This site asks a binder to do two different jobs at once. The target exposes strand edges whose backbone is free to pair with a partner strand, and beside them lie greasy pockets lined with Phe, Val, Ile and Met. Around these sit charges of both signs and a mostly hydrophobic helix. A binder has to satisfy backbone, grease and charge together, without burying a polar group where nothing answers it.

The target is a peptidyl-prolyl cis-trans isomerase from Candidatus Egerieicola, possibly one domain of it. Enzymes of this family speed the cis-trans flipping of peptide bonds that precede proline. The structures and the binding outcomes below are all computed, not measured, and no experiment has tested them yet.

Target sequence: MGEFRVRFFPEVAPLAVENFKQLATSGRYNNTIFFRVINNFMIQGGDTTNTGSGFDSFNGGTFADEFSEQALNLRGALCMANQGTPNTNGCQFYVVQAPQEALVSNIWTQLREKMDRVYPDAIKVLYQTYGGCPWLDFSYTVFGQVYEGMDVVDAIAAVPTNEQDKPDTDVVVQSVTLSTYTAATDPAATSSTASTESAVTPAA

Starting minibinder, 81 residues: MSDDDDDIEAYAAILKFFAKNPSKSVRTKDDFVALLRQVTKNETDVEELAQLFFRYFAFDEDDENAEIIRFNIEARQKKKK

Backbone model:
């Protein structure tokens, strides 16, 4: 189905980032599935046991929430799933897929009236331009953001599912690979500077 | 119309432009700030708006060597004929 790429937010969610990195680099996410997929909402995976009930973090058990106004459930957010109570993060994660069209027109009024939550106008504009799930903010730790491959996330979200929102054909996380960002791998960076310097990319 | 409203309108217009033109994303926070300053004079809001943009929707040059993760996704199609 393809690849998608995520940047981490280690400055606001160091526990979630470290836990995810350790699960990924130890191979614990390999051959796991997106077991719960809801179009116009999110895709959920990271059950490292592949039993439907795995929740343990890399070090075992659960770890604390890490909420920040600088890490929100915008479309493409990588977030920790939890067990419905505070500080129950483990191995499972979701990616926010909801497009801007999925936002109800009175979402900001609902958040104010039902959750006593008021957003800065700049944040409302982010949600209204890119989409996302603002009602999840400050209830689920956000530790990363998809910067490449949202078309793959959308394709995963759109697969046929059963009555429990599980894909009829398994959508497999074949691998999760840690690396470092370089401008050479960013289409915006490579297209915006035809500066004379030939890609001095070493042959080695 | 307050200066804050002008800043938000400028920000929204810039976001819509980059959403429609993903290959035209700016490469540095300074370039994004310069773009905003063409349409607003509020120095404090400009910096905060740029920080929001580069947190979610772009890498700036200060993000070089930031850690990223790549998901490789495959549909498991083992037919059972």
């Amino acid at each position: 189905m393809g690849e998608f790429r995520v940047r981490f937010f280690p400055e606001v969610a160091p526990l979630a980032v470290e836990n995810f990195k350790q699960l990924a680099t130890s191979g614990r996410y390999n051959n796991t599935i997106f077991f719960r997929v809801i179009n116009n909402f999110m895709i959920q995976g990271g059950d490292t046991t592949n039993t439907g009930s795995g929740f343990d973090s890399f070090n075992g058990g659960t770890f604390a929430d890490e909420f920040s106004e600088q890490a929100l459930n915008l479309r493409g957010a990588l977030c920790m799933a939890n067990q419905g109570t505070p500080n129950t993060n483990g191995c499972q994660f979701y990616v926010v897929q909801a497009p801007q069209e999925a936002l109800v027109s009175n979402i900001w009024t609902q958040l104010r009236e039902k959750m006593d939550r008021v957003y800065p106008d700049a944040i409302k504009v982010l949600y209204q331009t890119y989409g996302g799930c603002p009602w999840l903010d400050f209830s689920y730790t956000v530790f990363g953001q998809v910067y490449e491959g949202m078309d793959v996330v959308d394709a995963i979200a759109a697969v046929p599912t059963n009555e429990q929102d599980k894909p009829d054909t398994d959508v497999v996380v074949q691998s999760v690979t840690l690396s470092t960002y370089t401008a050479a791998t960013d289409p915006a960076a490579t297209s915006s500077t035809a500066s004379t310097e030939s890609a001095v990319t070493p042959a080695a | 119309m307050s200066d804050d409203d002008d800043d938000i309108e400028a920000y929204a217009a810039i976001l819509k432009f980059f959403a429609k033109n993903p290959s035209k994303s700016v490469r540095t926070k300074d370039d994004f700030v310069a773009l905003l300053r063409q349409v607003t004079k509020n120095e404090t809001d400009v910096e905060e708006l740029a920080q929001l943009f580069f947190r979610y929707f772009a890498f700036d040059e200060d993000d070089e060597n930031a850690e990223i993760i790549r998901f490789n996704i495959e549909a498991r199609q083992k037919k059972k004929k």

In the starting model, the binder's strand, roughly residues 65 to 75, pairs with two stretches of target strand: residues 1 to 6 on one side and 172 to 181 on the other. Binder helices 1 and 3 cover the target's 120 to 130 helix.

The first variant is Phe59→Asp + Asn65→Gln. It is expected to hurt binding. In the starting design, Phe59 sits in a loop against the target's Arg7, Tyr147 and Tyr181, while Asn65 pairs through its backbone with the target's Tyr181. The variant's model settles on no definite docking, so there are no new contacts to read. A likely factor is that Asp59 gives up an aromatic ring beside two target tyrosines. The starting design stays the running best.

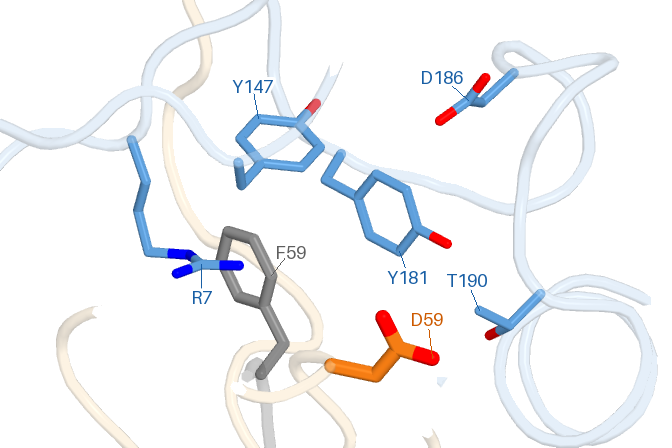
Close-up of Phe59→Asp, with the old side chain in gray, the new one in orange and the target's residues, chiefly Arg7, Tyr147 and Tyr181, in blue. Dashes in these pictures mark polar contacts in a single prediction; the discussion ignores those that don't recur across predictions.

Next comes Ile8→Val + Phe59→Tyr + Ile73→Glu. This combination is computed to be unfavorable, again without a well-defined pose. Ile8 touches the target's Asp121 and Ala122 from helix 1. Ile73, on the strand, pairs with the target's Met1 and Gly2 and fills a greasy spot made by the target's Met1, Phe4, Ile156 and Val173. The probable culprit is Glu73, which would bring a charge into that spot, though the three changes are not separated. The running best is unchanged.

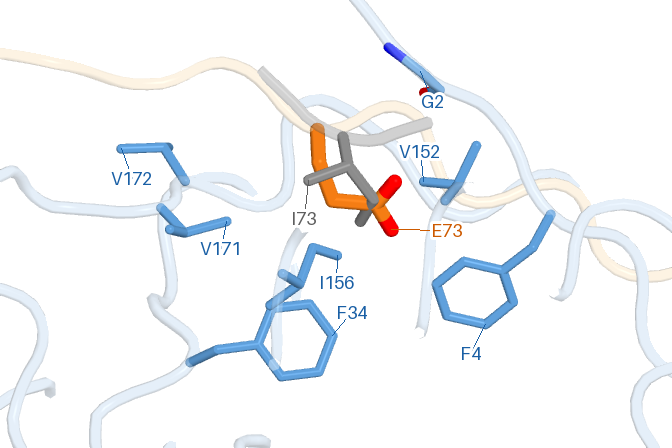
Close-up of Ile73→Glu near the target's Phe4, Phe34 and Ile156.

The variant Ala19→Asn + Glu64→Ile follows, and it too is expected to hurt. Ala19 rests on the target's Tyr130. Glu64 lies against the target's Thr182, and its side chain hydrogen-bonds to the backbone of the target's Ala183. Ile64 cannot make that bond, but with no reliable pose the contacts don't show which change matters. Neither is kept.

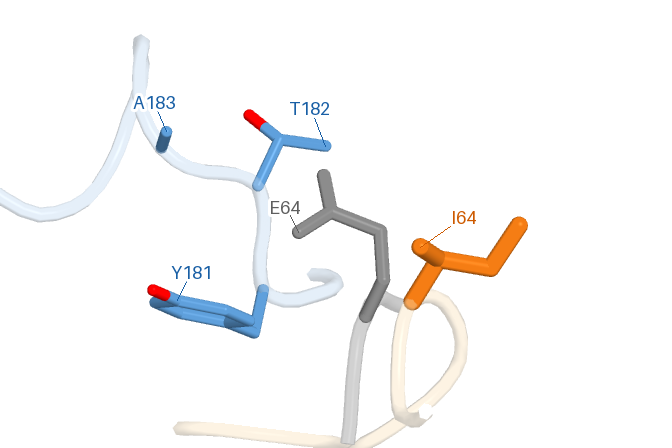
Close-up of Glu64→Ile beside the target's Tyr181, Thr182 and Ala183.

Now take Leu15→Tyr + Tyr56→Arg + Glu64→Met. The prediction is unfavorable, and the docking is once more undefined. Leu15 packs along the target's Val125, Leu126, Thr129 and Tyr130. Tyr56 nestles among the target's Phe9, Ala71, Leu74 and Leu126, and its side chain hydrogen-bonds to the backbone of target residues 70 to 72. Arg56 would put a charge in this largely greasy setting, which may be part of the cost. The starting design still leads.

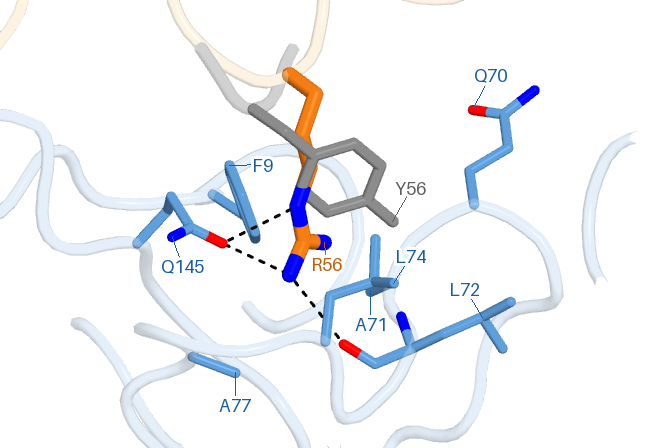
Close-up of Tyr56→Arg among the target's Phe9, Gln70, Ala71 and Leu74.

In Ser25→Gly + Glu67→Tyr, one change lies in a loop and one on the strand. Binding is expected to suffer. Ser25 only grazes the target's Ala188, whereas Glu67 forms a salt bridge with the target's Lys21. Tyr67 carries no charge to offer that lysine, a plausible reason for the loss, although the model gives no dependable new pose. The running best stands.

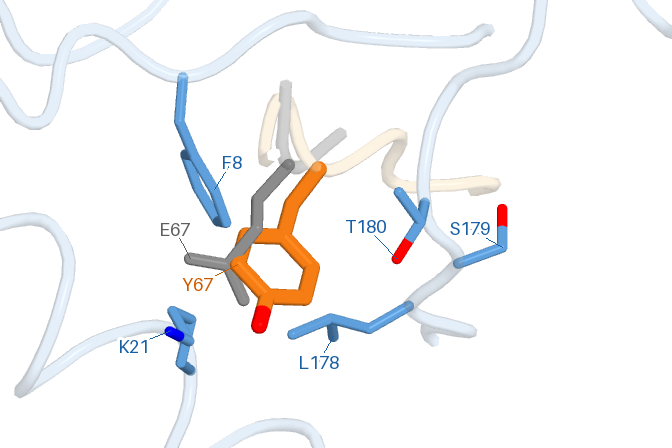
Close-up of Glu67→Tyr near the target's Phe8, Lys21 and Leu178.

Asn65→Gly + Ile73→Val makes two strand side chains smaller. It is computed to be favorable, and both changes are carried forward. Gly65 keeps the backbone pairing with the target's Tyr181. Val73 keeps its pairing with the target's Met1 and Gly2 and now packs on the target's Phe34 and Ile156. The inference is that position 65 works mainly through its backbone, so its side chain can be spared. That accounts for tolerance more than for the gain, and the two changes are not isolated.

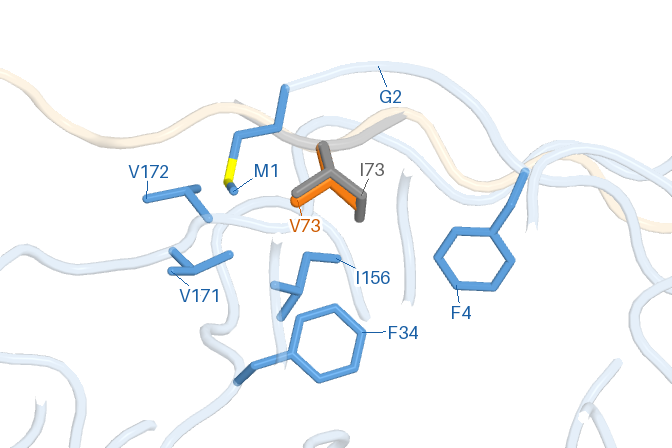
Close-up of Ile73→Val near the target's Met1, Phe4, Phe34 and Ile156.

On this new running best, Phe59→Trp + Glu64→Leu is predicted to make almost no difference, so it is not adopted. Trp59 still covers the target's Arg7, Tyr147 and Tyr181. Leu64 loses the hydrogen bond to the backbone of the target's Ala183 but packs on the target's Tyr181 and Thr182. Elsewhere, the salt bridge from binder Arg76 to the target's Asp170 disappears. Gains and losses may simply balance.

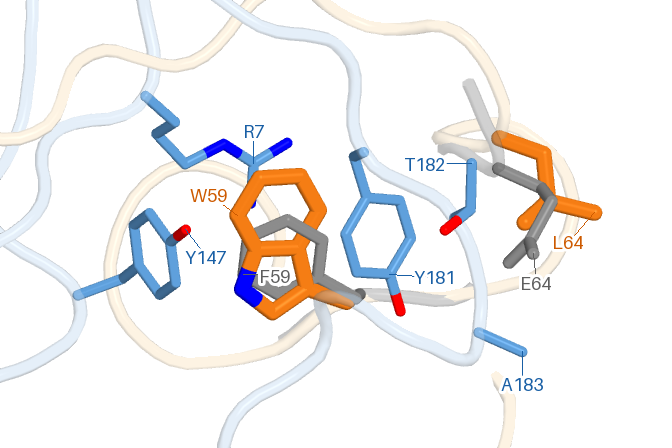
Close-up of Phe59→Trp and Glu64→Leu beside the target's Arg7, Tyr147, Tyr181 and Thr182.

The variant Arg55→Lys + Phe71→Glu is expected to hurt badly. Arg55 packs on the target's Phe9 and Gln70, and its side chain hydrogen-bonds to the backbone of Gln70. Phe71, in mid-strand, fills a pocket formed by the target's Phe4, Val6, Phe20, Phe93 and Val176. No trustworthy pose remains. A charged Glu71 in place of a ring surrounded by grease is the likeliest reason, though Lys55 came with it. Both are dropped.

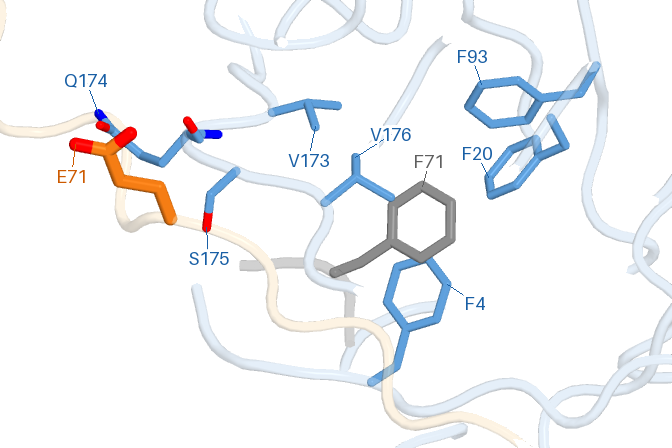
Close-up of Phe71→Glu, with the variant laid onto the earlier design's pose, near the target's Phe4, Phe20, Phe93 and Val176.

Tyr56→Ile + Glu64→Asp + Asn72→Ala is computed to be unfavorable. Tyr56 here touches the target's Phe9, Ala71, Leu74 and Gln145 and hydrogen-bonds through its side chain to the backbone of the target's Leu72; Ile56 retains only Gln145. Asp64 keeps the hydrogen bond to the backbone of the target's Ala183 but loses Thr182. Ala72 keeps its backbone pairing with the target's Gln174 and Ser175 but no longer packs on Gln174. Losing Tyr56's ring and hydroxyl probably contributes most, given how much contact goes with them. The running best remains.

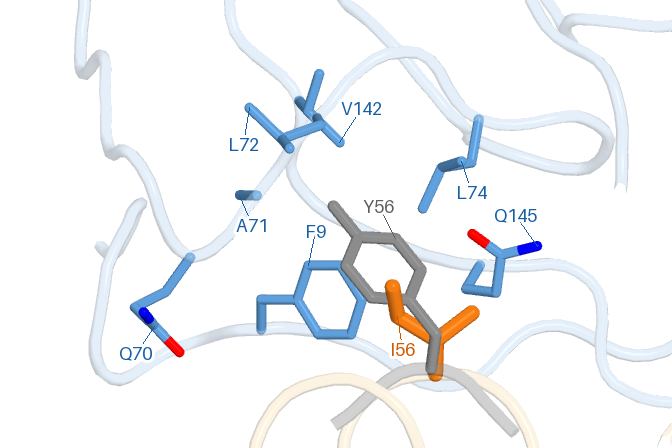
Close-up of Tyr56→Ile near the target's Phe9, Leu72, Leu74 and Gln145.

With Gln51→Ser + Ile69→Tyr, the predicted effect is close to nil, and the running best stays put. Gln51 packs on the target's Gln70, while Ser51 hydrogen-bonds to it. Tyr69 keeps the backbone pairing with the target's Val6 and the packing on Phe8, Phe20, Val176 and Leu178, then reaches the target's Lys21 and Ala24 as well. The extra reach brings no computed benefit, and the contacts don't say why.

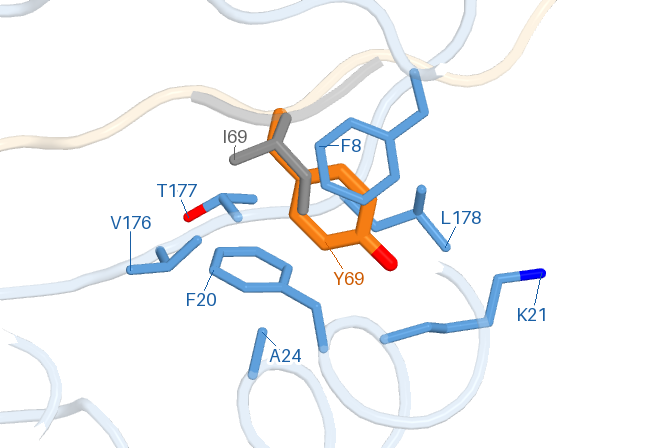
Close-up of Ile69→Tyr near the target's Phe8, Phe20, Lys21 and Ala24.

Ala58→Asp + Arg70→Asp is expected to weaken binding. Ala58 makes a backbone hydrogen bond to the target's Arg7, and Asp58 has no lasting contact. Arg70 forms a salt bridge with the target's Glu3 while sitting near the like-charged Arg5. Asp70 reverses this, bridging to Arg5 and facing Glu3. Since one attraction replaces another, the contacts alone don't settle the cause. Neither change is retained.

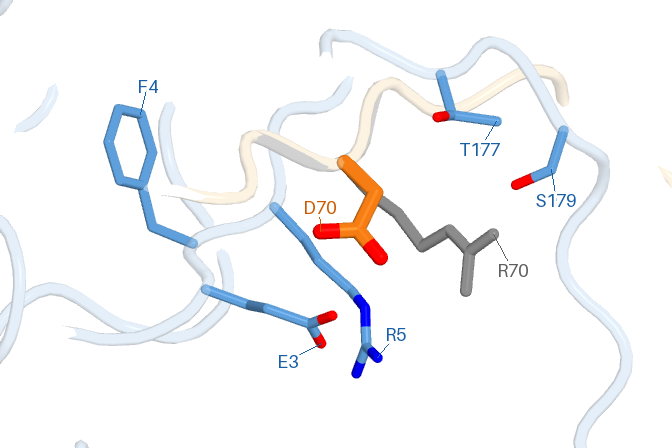
Close-up of Arg70→Asp near the target's Glu3, Arg5 and Thr177.

The variant Glu48→Leu + Ile69→Val + Ala75→Pro is predicted to improve binding by a large margin and becomes the running best. Glu48 packs on the target's Pro120 and Ala122 but lies close to the like-charged Glu69. Leu48 keeps both packing contacts and adds the target's Ile123. Val69 holds its pairing with the target's Val6 and its greasy neighbors, and Pro75 merely skims the target's Met1, Thr169 and Asp170. Replacing a repelled charge with a greasy side chain at position 48 is a reasonable explanation, but the three changes are untested apart.

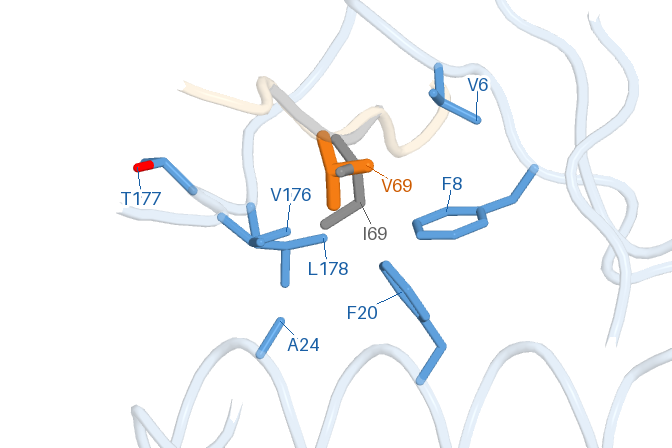
Close-up of Ile69→Val near the target's Val6, Phe8, Phe20 and Val176.

Ala58→Pro + Glu74→Ala is computed to be favorable, and both changes are carried forward. Pro58 loses the backbone hydrogen bond to the target's Arg7. Ala74 gives up a side-chain hydrogen bond to the backbone of the target's Met1, yet keeps its pairing with the target's Val172 and its packing on Gln174. Binder Leu15 also loses several neighbors. The contacts don't explain this gain.

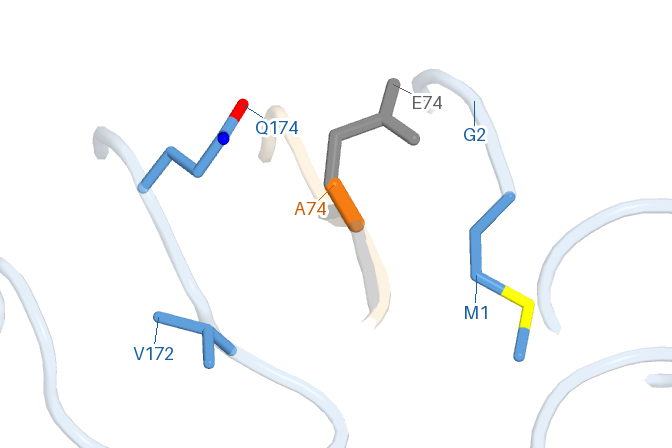
Close-up of Glu74→Ala near the target's Met1, Val172 and Gln174.

Leu52→Tyr + Arg76→Lys is expected to be strongly harmful, so the running best holds. Leu52 packs on the target's Gln70 and Leu126. Tyr52 touches far more, including the target's Glu69, Leu72 and Leu74, and its side chain hydrogen-bonds to the backbone of Glu69, Ala71 and Leu72. Lys76 keeps its pairing with the target's Asp170 but loses the salt bridge there. Richer contacts at position 52 with a much poorer prediction leave this result unexplained.

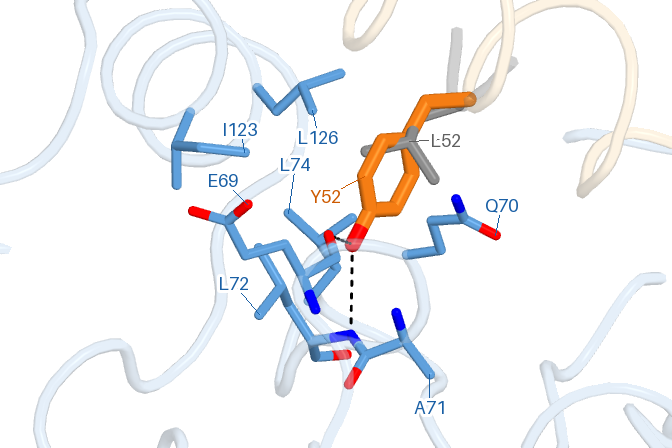
Close-up of Leu52→Tyr near the target's Glu69, Gln70, Leu72 and Leu126.

The next variant, Asp63→Ser + Ile68→Val, is computed to be highly unfavorable. Asp63 forms a salt bridge with the target's Arg7 and packs on Tyr181; Ser63 keeps only the packing. Val68 holds every contact Ile68 had, including the target's Tyr147 and its backbone pairing with Ser179. The lost charge pair with Arg7 is therefore the better suspect. Both changes are set aside.

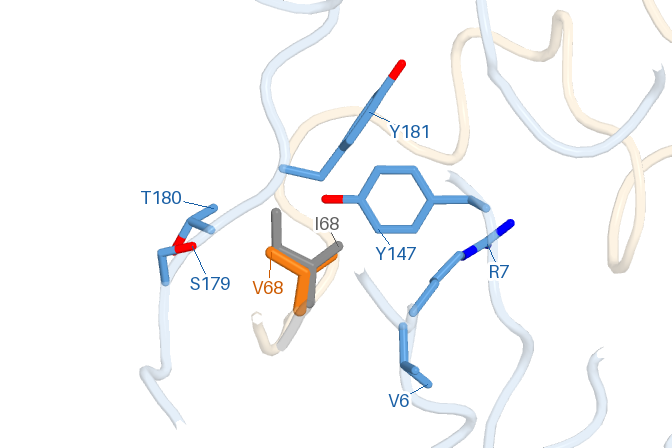
Close-up of Ile68→Val near the target's Arg7, Tyr147, Ser179 and Tyr181.

Asp63→Ser + Asn72→Met brings the same Ser63 together with a different partner. A large loss is predicted here too, and the running best is kept. Ser63 again lacks the salt bridge to the target's Arg7. Met72 keeps its backbone pairing with the target's Gln174 and Ser175 but loses the side-chain hydrogen bond to Gln174. Losing the charge pair at position 63 fits both variants that contain it, though neither tests it alone.

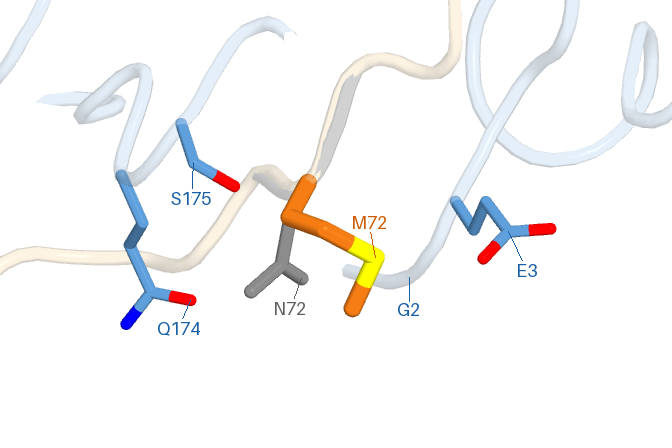
Close-up of Asn72→Met near the target's Glu3, Gln174 and Ser175.

The overall best is thus the running best that carries Glu48→Leu, Ala58→Pro, Asn65→Gly, Ile69→Val, Ile73→Val, Glu74→Ala and Ala75→Pro. It is predicted to bind far better than the starting design, with a confidently modeled interface.

Best design: MSDDDDDIEAYAAILKFFAKNPSKSVRTKDDFVALLRQVTKNETDVELLAQLFFRYFPFDEDDEGAEIVRFNVAPRQKKKK

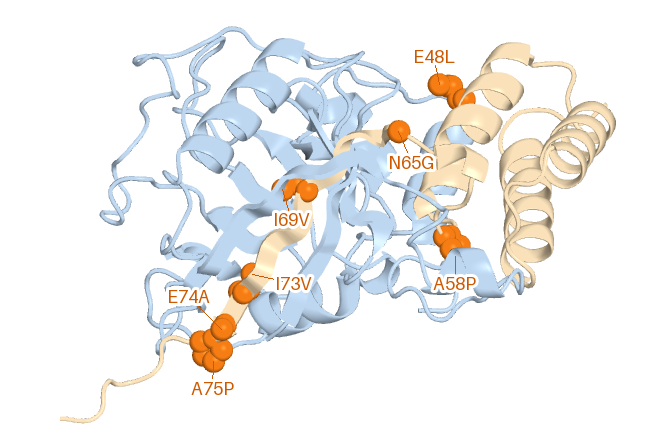
The whole final complex, with the target in pale blue, the binder in pale orange and the side chains that differ from the start shown as orange spheres.

What the predictions favor is a binder strand that pairs with the target on both sides, with side chains matched to their surroundings. Positions 69, 71 and 73 face grease. Val or Ile suits 69 and 73, Tyr69 seems tolerated, and Phe belongs at 71; the variants with Glu at 71 or 73 both lose, each with companion changes. Position 65 needs mainly its backbone, and Gly serves well there.

Around the strand, charge should answer charge: Asp63 for the target's Arg7, Glu67 for Lys21 and Arg70 for Glu3. The case is strongest for Asp63, while the other two rest on single variants with a companion change. Asn72 is best kept, since Ala and Met both appear in losing variants, though never alone.

Aromatic side chains suit 59 and 56. Trp does about as well as Phe at 59, Tyr59 is unresolved, and replacing Tyr56 with either Arg or Ile loses, in company with other changes. Against the target's helix, the predictions favor greasy side chains of modest size, with Leu at 15, 48 and 52. Position 64 is less clear: Leu is tolerated alongside Trp59, while Ile, Met and Asp occur only in losing combinations.

The things to avoid are charges in the greasy pockets, probably an acid at 48 near the target's Glu69, and the assumption that more contacts mean better binding, which the Tyr52 variant calls into question. Pro58, Ala74 and Pro75 belong to favorable combinations, but their separate contributions remain unknown.